# Design review: a nanobody against the lepA carrier domain

The starting design was a 119-residue nanobody (VHH), modelled with its CDR2 and CDR3 loops against the carrier domain of the hybrid PKS-NRPS synthetase lepA from Aspergillus flavus.

Target sequence: EGTDVLLRCFAAKLEAMLSLATNSVNVNMPLLDIGVDSLLAVEIRQWFLTKLYVDIPVLKVLSGDTVVEICAEAIQKF

Starting nanobody: QVQLQESGGGLVQAGGSLRLSCAASGITISNKLVAWYRQTPGKQRERIAIIIIGGKMYYVDSVKGRFTISRDDAKNTMYLQMNSLIPEDTAVYYCNLIEATDYDAINFWGRGTQVTVSS

Predicted structure:
């Protein structure tokens, strides 16, 4: 439901930022393994702030969490 | 006056090994993330290994099992052990120190060291 919508949206954002093929992101893979670096981590924080009005800190994005885990934190703070 | 200085690059035969070192001055590496990047001509710099806060390590698939990142906070130095080298590993290698907070990340970069793997 709402969780599934957020997962798809965030995965699509990651695909766009990293120039990956559509539907190529494994949501159970750590962001670091998908290719997120420190510059993208700042951009991801801004994406959550501007689109969802939630703060997912840069340190959390760089913590080794998966797409699923980051989205779960975002929903908790919504 | 922050400086990161790589050493240990050079020419090596395929199948060989190299150990890269990166010494930091003007900043401590403690409590920061450490990473190695590489860049081939005409391509974007890619992160190949990182140690995050807490010590967990992540590698891109192309180097998993062959490269090992490590750090020695007492010597203020990070390392990349490169084994089973192949010509595709030929690149300039950069060390990267990341000072991250909840709000931002500040990157410090080395000047790079050339690694050339001959067939």

None of these binders was made or assayed, so structures and outcomes alike are computed predictions. Residues are numbered sequentially along each chain, without an antibody numbering scheme.

In CDR2, I52 lay against target L32 and S63, while Y58 covered target P30, L32, D33 and G64. In CDR3, the backbones of T101 and D102 hydrogen-bonded to those of target L59 and V58, respectively. Around this pairing, A100 touched target L59, D102 met target P57, Y103 rested on target R45, and N107 hydrogen-bonded to target S38. L33 of CDR1 contacted target L62, and framework R47 hydrogen-bonded to the target backbone at L32 and V36.

## 1. D102E

There was reason to expect that D102E, in CDR3, made binding weaker. The aspartate had rested on target P57 and paired its backbone with target V58. Glutamate keeps the charge and adds a methylene, but the variant could not be placed reliably on the target, so no contacts explained the loss. The starting sequence remained the working design.

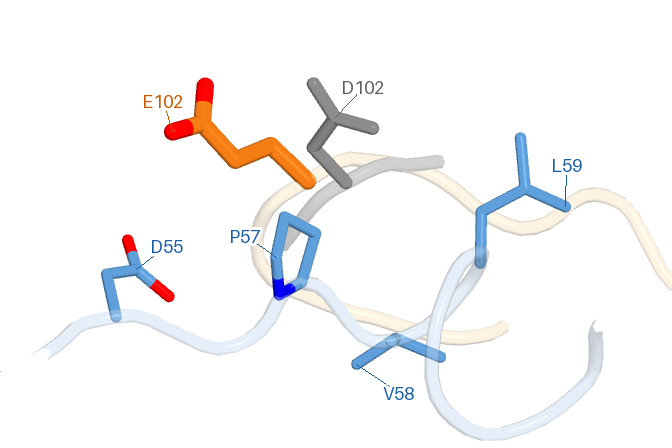
D102E beside target D55, P57, V58 and L59, with the old side chain in gray, the new one in orange and target residues in blue. Here and below, any dashes link polar atoms that lie close in one sampled model; the description keeps to bonds found in a majority of the models.

## 2. I52T

The predicted effect of I52T on affinity was strongly beneficial. Isoleucine at this CDR2 position had touched target L32 and S63. Threonine kept only S63, and binder I50 now met target L32. A smaller, more polar side chain plausibly suited the serine while allowing I50 to reach the leucine. I52T was carried forward.

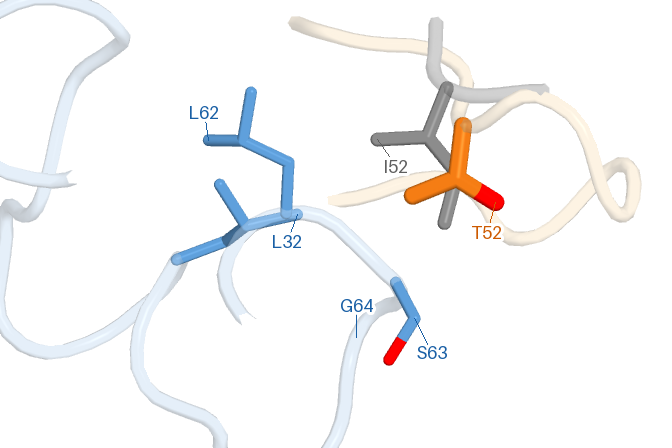
I52T with target L32, L62, S63 and G64.

## 3. Y58T

Y58T came out with no appreciable predicted change from the working design. The CDR2 tyrosine had covered target P30, L32, D33 and G64, and by now also hydrogen-bonded to the G64 backbone. Threonine reached only D33, touching it and forming a hydrogen bond, while binder K56 settled against target G64. These gains may have offset the loss of the ring. The substitution was not kept.

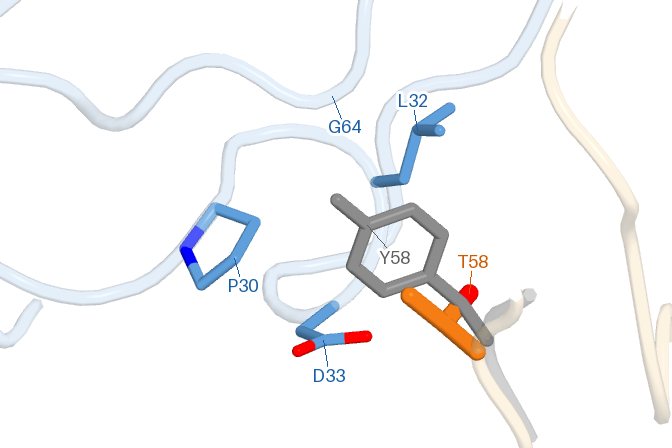
Y58T with target P30, L32, D33 and G64.

## 4. D102P

The D102P variant was predicted to bind far more weakly than the working design. Proline preserved the backbone hydrogen bond to target V58 but gave up contact with target P57, and neighbouring binder T101 lost its backbone bond to target L59. The ring restricts backbone geometry and may have pulled this part of CDR3 out of alignment. Aspartate stayed.

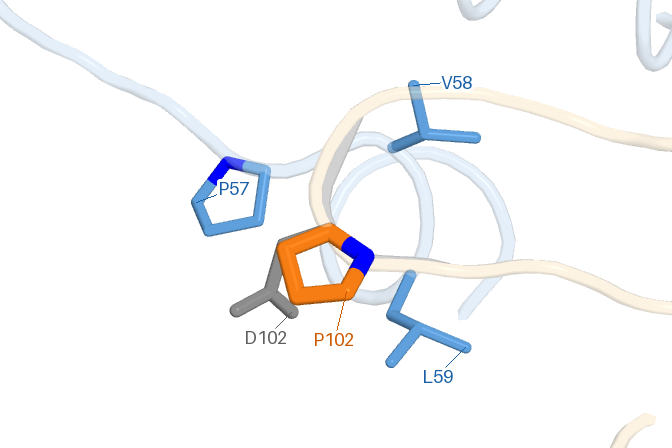
D102P next to target P57, V58 and L59.

## 5. T52P

When T52P was introduced into the working design, modelled binding declined sharply. Proline kept threonine's contact with target S63 and added target L32, as the original isoleucine had done. It also removed a hydroxyl and a backbone NH, so lost polarity or a distorted CDR2 could have outweighed the extra packing. Threonine was retained.

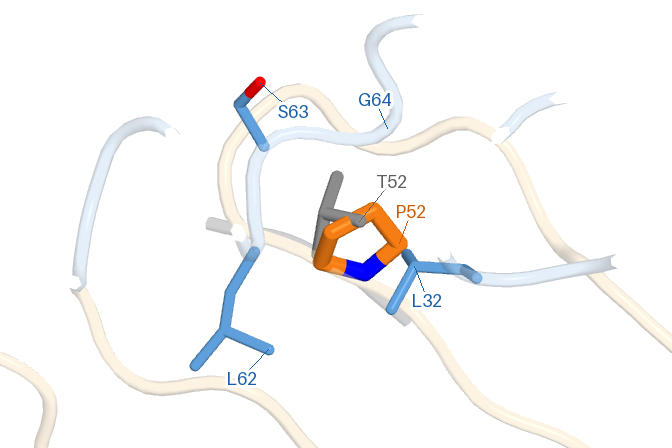
T52P among target L32, L62, S63 and G64.

## 6. Y58F

The computed effect of Y58F on binding was positive. Phenylalanine covered target P30, L32, D33 and G64 just as tyrosine had, without the hydrogen bond to the G64 backbone. An aromatic ring suits the nonpolar surfaces of proline and leucine, and the hydroxyl's bond may not have repaid the cost of taking it out of water. Y58F joined I52T in the working design.

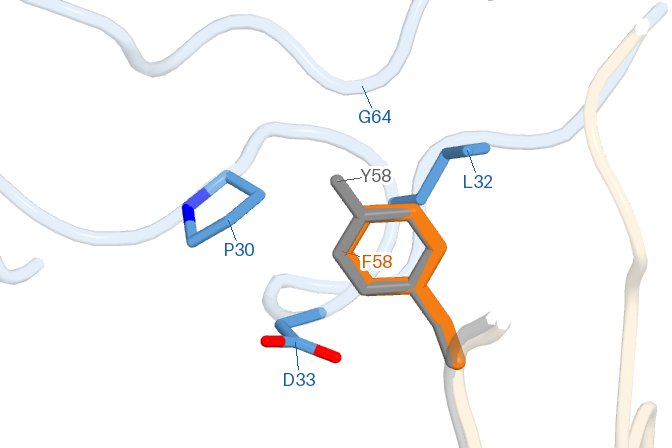
Y58F beside target P30, L32, D33 and G64.

## 7. I50L

There was reason to expect that I50L made binding neither stronger nor weaker. Isoleucine at this CDR2 position had sat against target L32, whereas its isomer leucine only grazed it. The looser contact apparently mattered little, perhaps because binder F58 also covered that residue. The working design kept isoleucine.

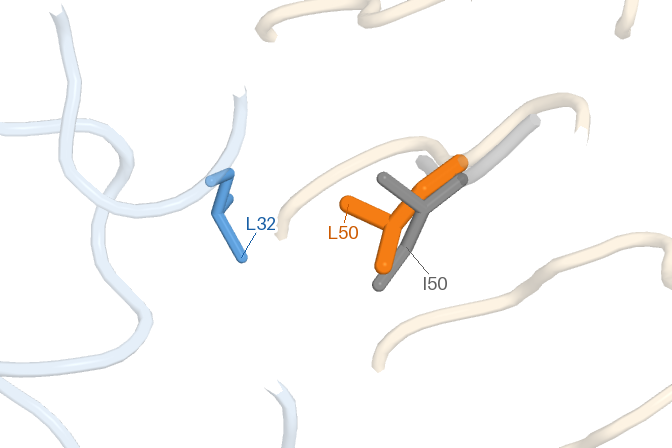
I50L with target L32.

## 8. T52G

The expected effect of T52G on affinity was strongly detrimental. Threonine had rested against target S63, and the glycine variant gave no dependable bound arrangement to compare with it. Removing the side chain could have both emptied that spot and loosened CDR2, though this was an inference from chemistry alone. The substitution was dropped.

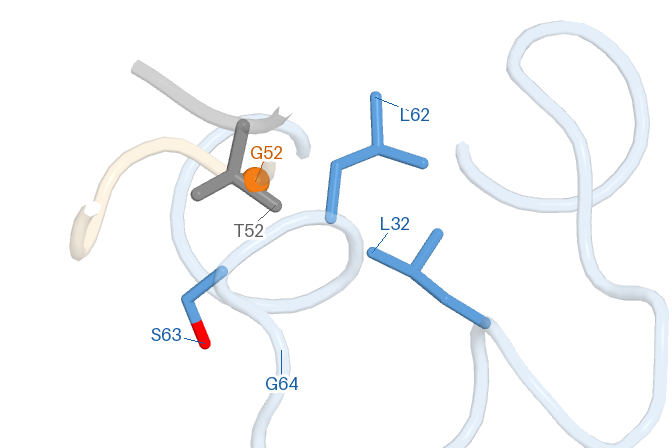
T52G near target L32, L62, S63 and G64.

## 9. T101L

T101L registered as essentially no change from the working design in predicted binding. Both threonine and leucine made the backbone hydrogen bond to target L59. This CDR3 position seemed to contribute through its main chain, which would explain why a larger, nonpolar side chain made so little difference. Threonine remained.

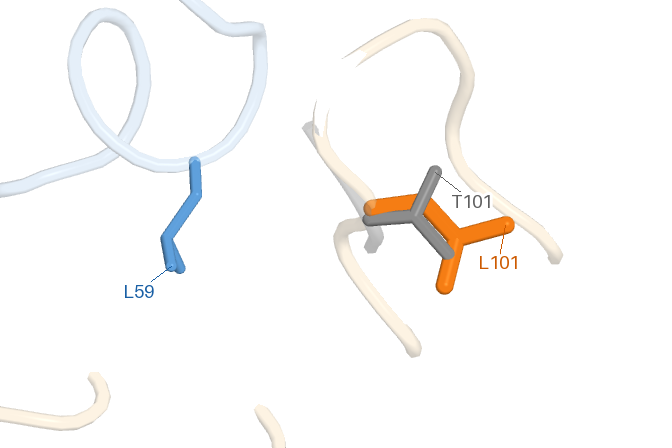
T101L alongside target L59.

## 10. A100L

The A100L variant had far weaker computed binding than the working design. Alanine had set its methyl group against target L59, immediately beside the paired backbone of CDR3. With leucine, the nanobody's position on the target was uncertain, leaving crowding as a possible cause that contacts could not confirm. Alanine was kept.

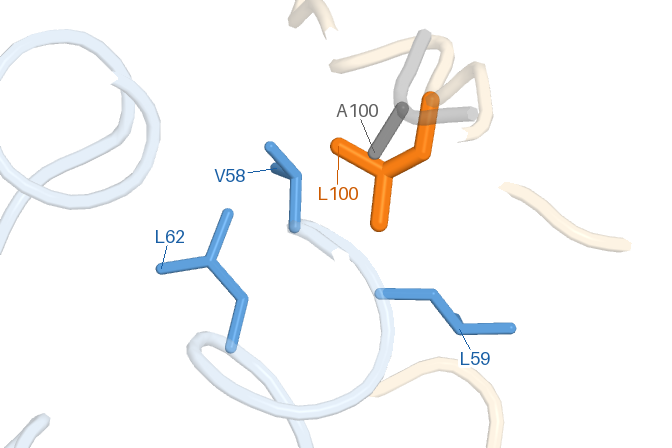
A100L with target V58, L59 and L62.

## 11. A100V

When A100V was introduced, predicted binding declined. Valine reached target V58 in addition to alanine's partner L59, and binder I53 also came against L59. However, binder T101 lost its backbone hydrogen bond to that residue. The branched side chain probably held the two main chains apart, at a cost the added packing did not cover. The working design was unchanged.

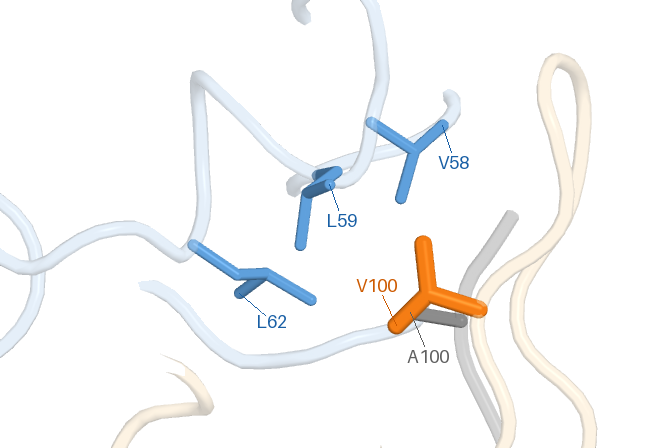
A100V beside target V58, L59 and L62.

## 12. N107D

The modelled effect of N107D on binding was positive. Asparagine and aspartate at this CDR3 position both hydrogen-bonded to target S38, so no new partner accounted for the gain. A carboxylate can accept a stronger hydrogen bond from serine than an amide of similar size, which offered one explanation. N107D was carried forward with I52T+Y58F.

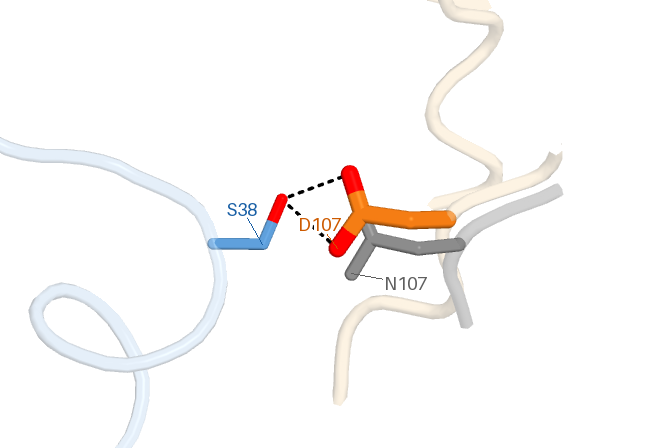
N107D with target S38.

## 13. D104S

There was reason to expect that D104S left binding about where it was. The CDR3 aspartate had only brushed target V42 and V58, and serine did the same. Neither short polar side chain offers much to a valine surface, and the charge appeared dispensable here. The substitution was not adopted.

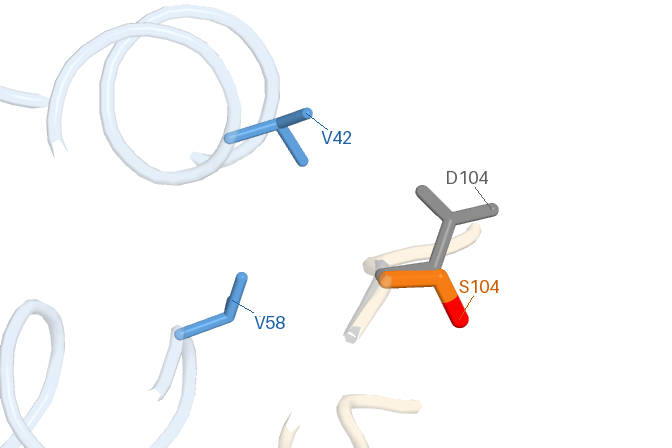
D104S near target V42 and V58.

## 14. A100I

The predicted effect of A100I on affinity was severely detrimental. Where alanine had touched only target L59, isoleucine spread across V58, L59 and L62, and binder I53 gained contact with L59. Yet T101 lost its backbone bond to target L59, as in round 11, and D102 came away from target P57. Added bulk again seemed to displace CDR3, and alanine stayed.

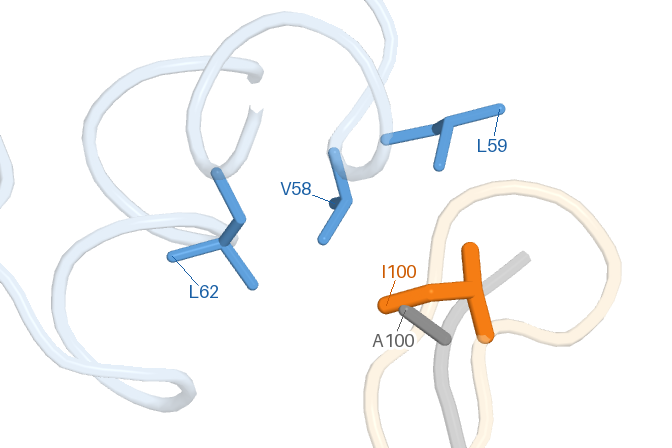
A100I among target V58, L59 and L62.

## 15. T52F

T52F came out as a large predicted regression from the working design. The ring extended beyond threonine's partner, target S63, to L32, L62 and G64. Binder F58 lost contact with target L32, while binder R47 came to lie against that leucine and lost its hydrogen bond to the target V36 backbone. Phenylalanine appeared to gain surface by disturbing its neighbours, and it was not kept.

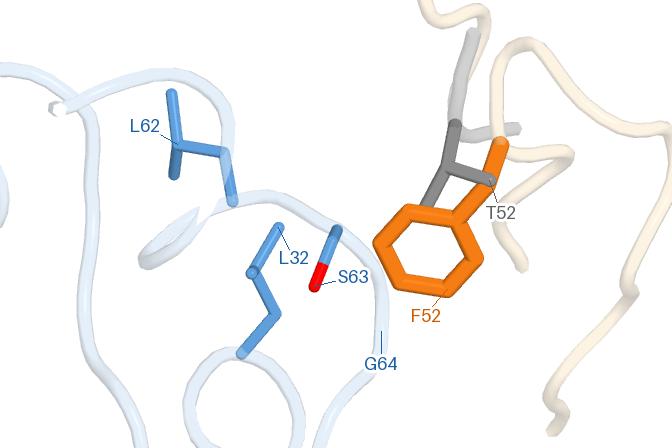
T52F with target L32, L62, S63 and G64.

## 16. A105W

The A105W variant was expected to bind much more weakly than the working design. This CDR3 alanine had lain against target S38, the serine also engaged by binder D107. Tryptophan may have been too large for the space, but no trustworthy model of the complex emerged to show it. Alanine was retained.

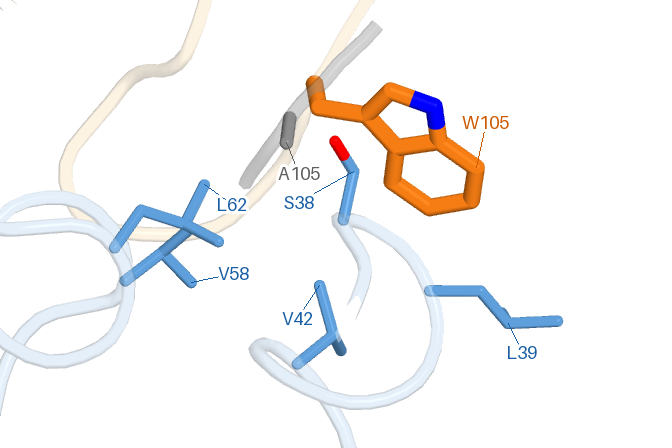
A105W with target S38, L39, V42, V58 and L62.

## 17. M57T

When M57T was introduced, computed binding held steady. Neither methionine nor threonine made lasting contact with the target, although this CDR2 position adjoins binder F58. Its side chain probably had little part in the interface, and methionine stayed.

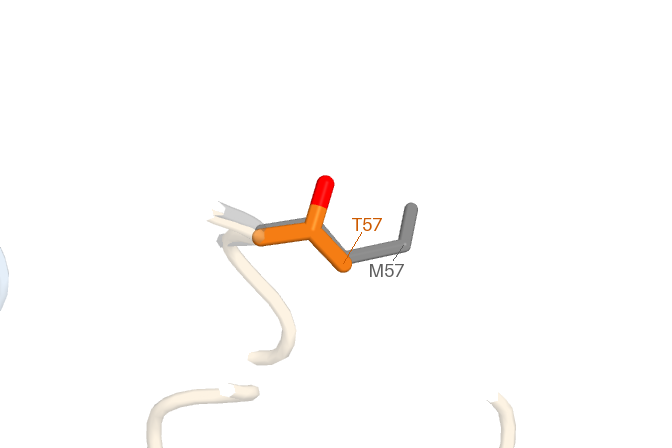
M57T, with no target residue near enough to be drawn.

## The final design

The best design overall was I52T+Y58F+N107D. It was predicted to bind far better than the starting nanobody, and its interface was modelled with confidence.

Final sequence: QVQLQESGGGLVQAGGSLRLSCAASGITISNKLVAWYRQTPGKQRERIAIITIGGKMFYVDSVKGRFTISRDDAKNTMYLQMNSLIPEDTAVYYCNLIEATDYDAIDFWGRGTQVTVSS

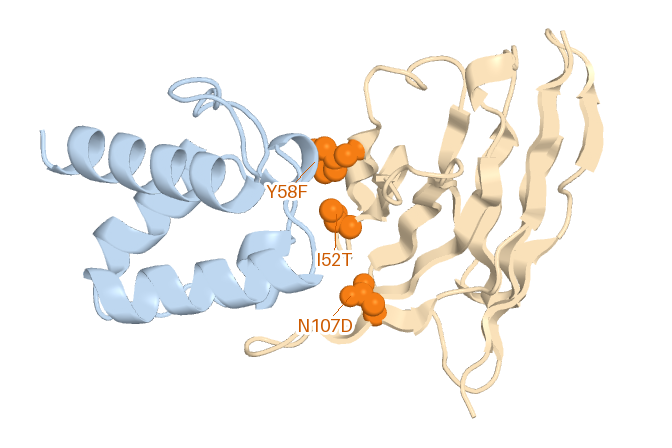
The whole final complex, with the target in pale blue, the binder in pale orange and the side chains that differ from the start as orange spheres.

## What this target wants from a binder

Around target P30, L32, S63 and G64, the predictions favored a small polar residue beside nonpolar packing. Threonine at binder position 52 met S63 and left target L32 to I50 and F58, faring much better than isoleucine, proline, glycine or phenylalanine. At position 58, phenylalanine was preferred to tyrosine. Binder R47, bonded to the target backbone, also remained in the interface, as did L33 on target L62 and Y103 on target R45, but none of these was varied.

Along target P57, V58 and L59, the predictions favored intact backbone pairing with CDR3, supported by alanine at 100 and aspartate at 102. At target S38, they favored aspartate as the hydrogen-bond partner at 107, with a small alanine at 105. I50L, M57T, T101L and D104S were each tolerated without predicted gain.

The substitutions to avoid, by these predictions, were larger aliphatic residues at 100, glutamate or proline at 102, tryptophan at 105, and bulk, proline or glycine at 52. At positions 52 and 100, side chains that touched more of the target gave weaker modelled binding, so new contacts should be weighed against the ones they disturb.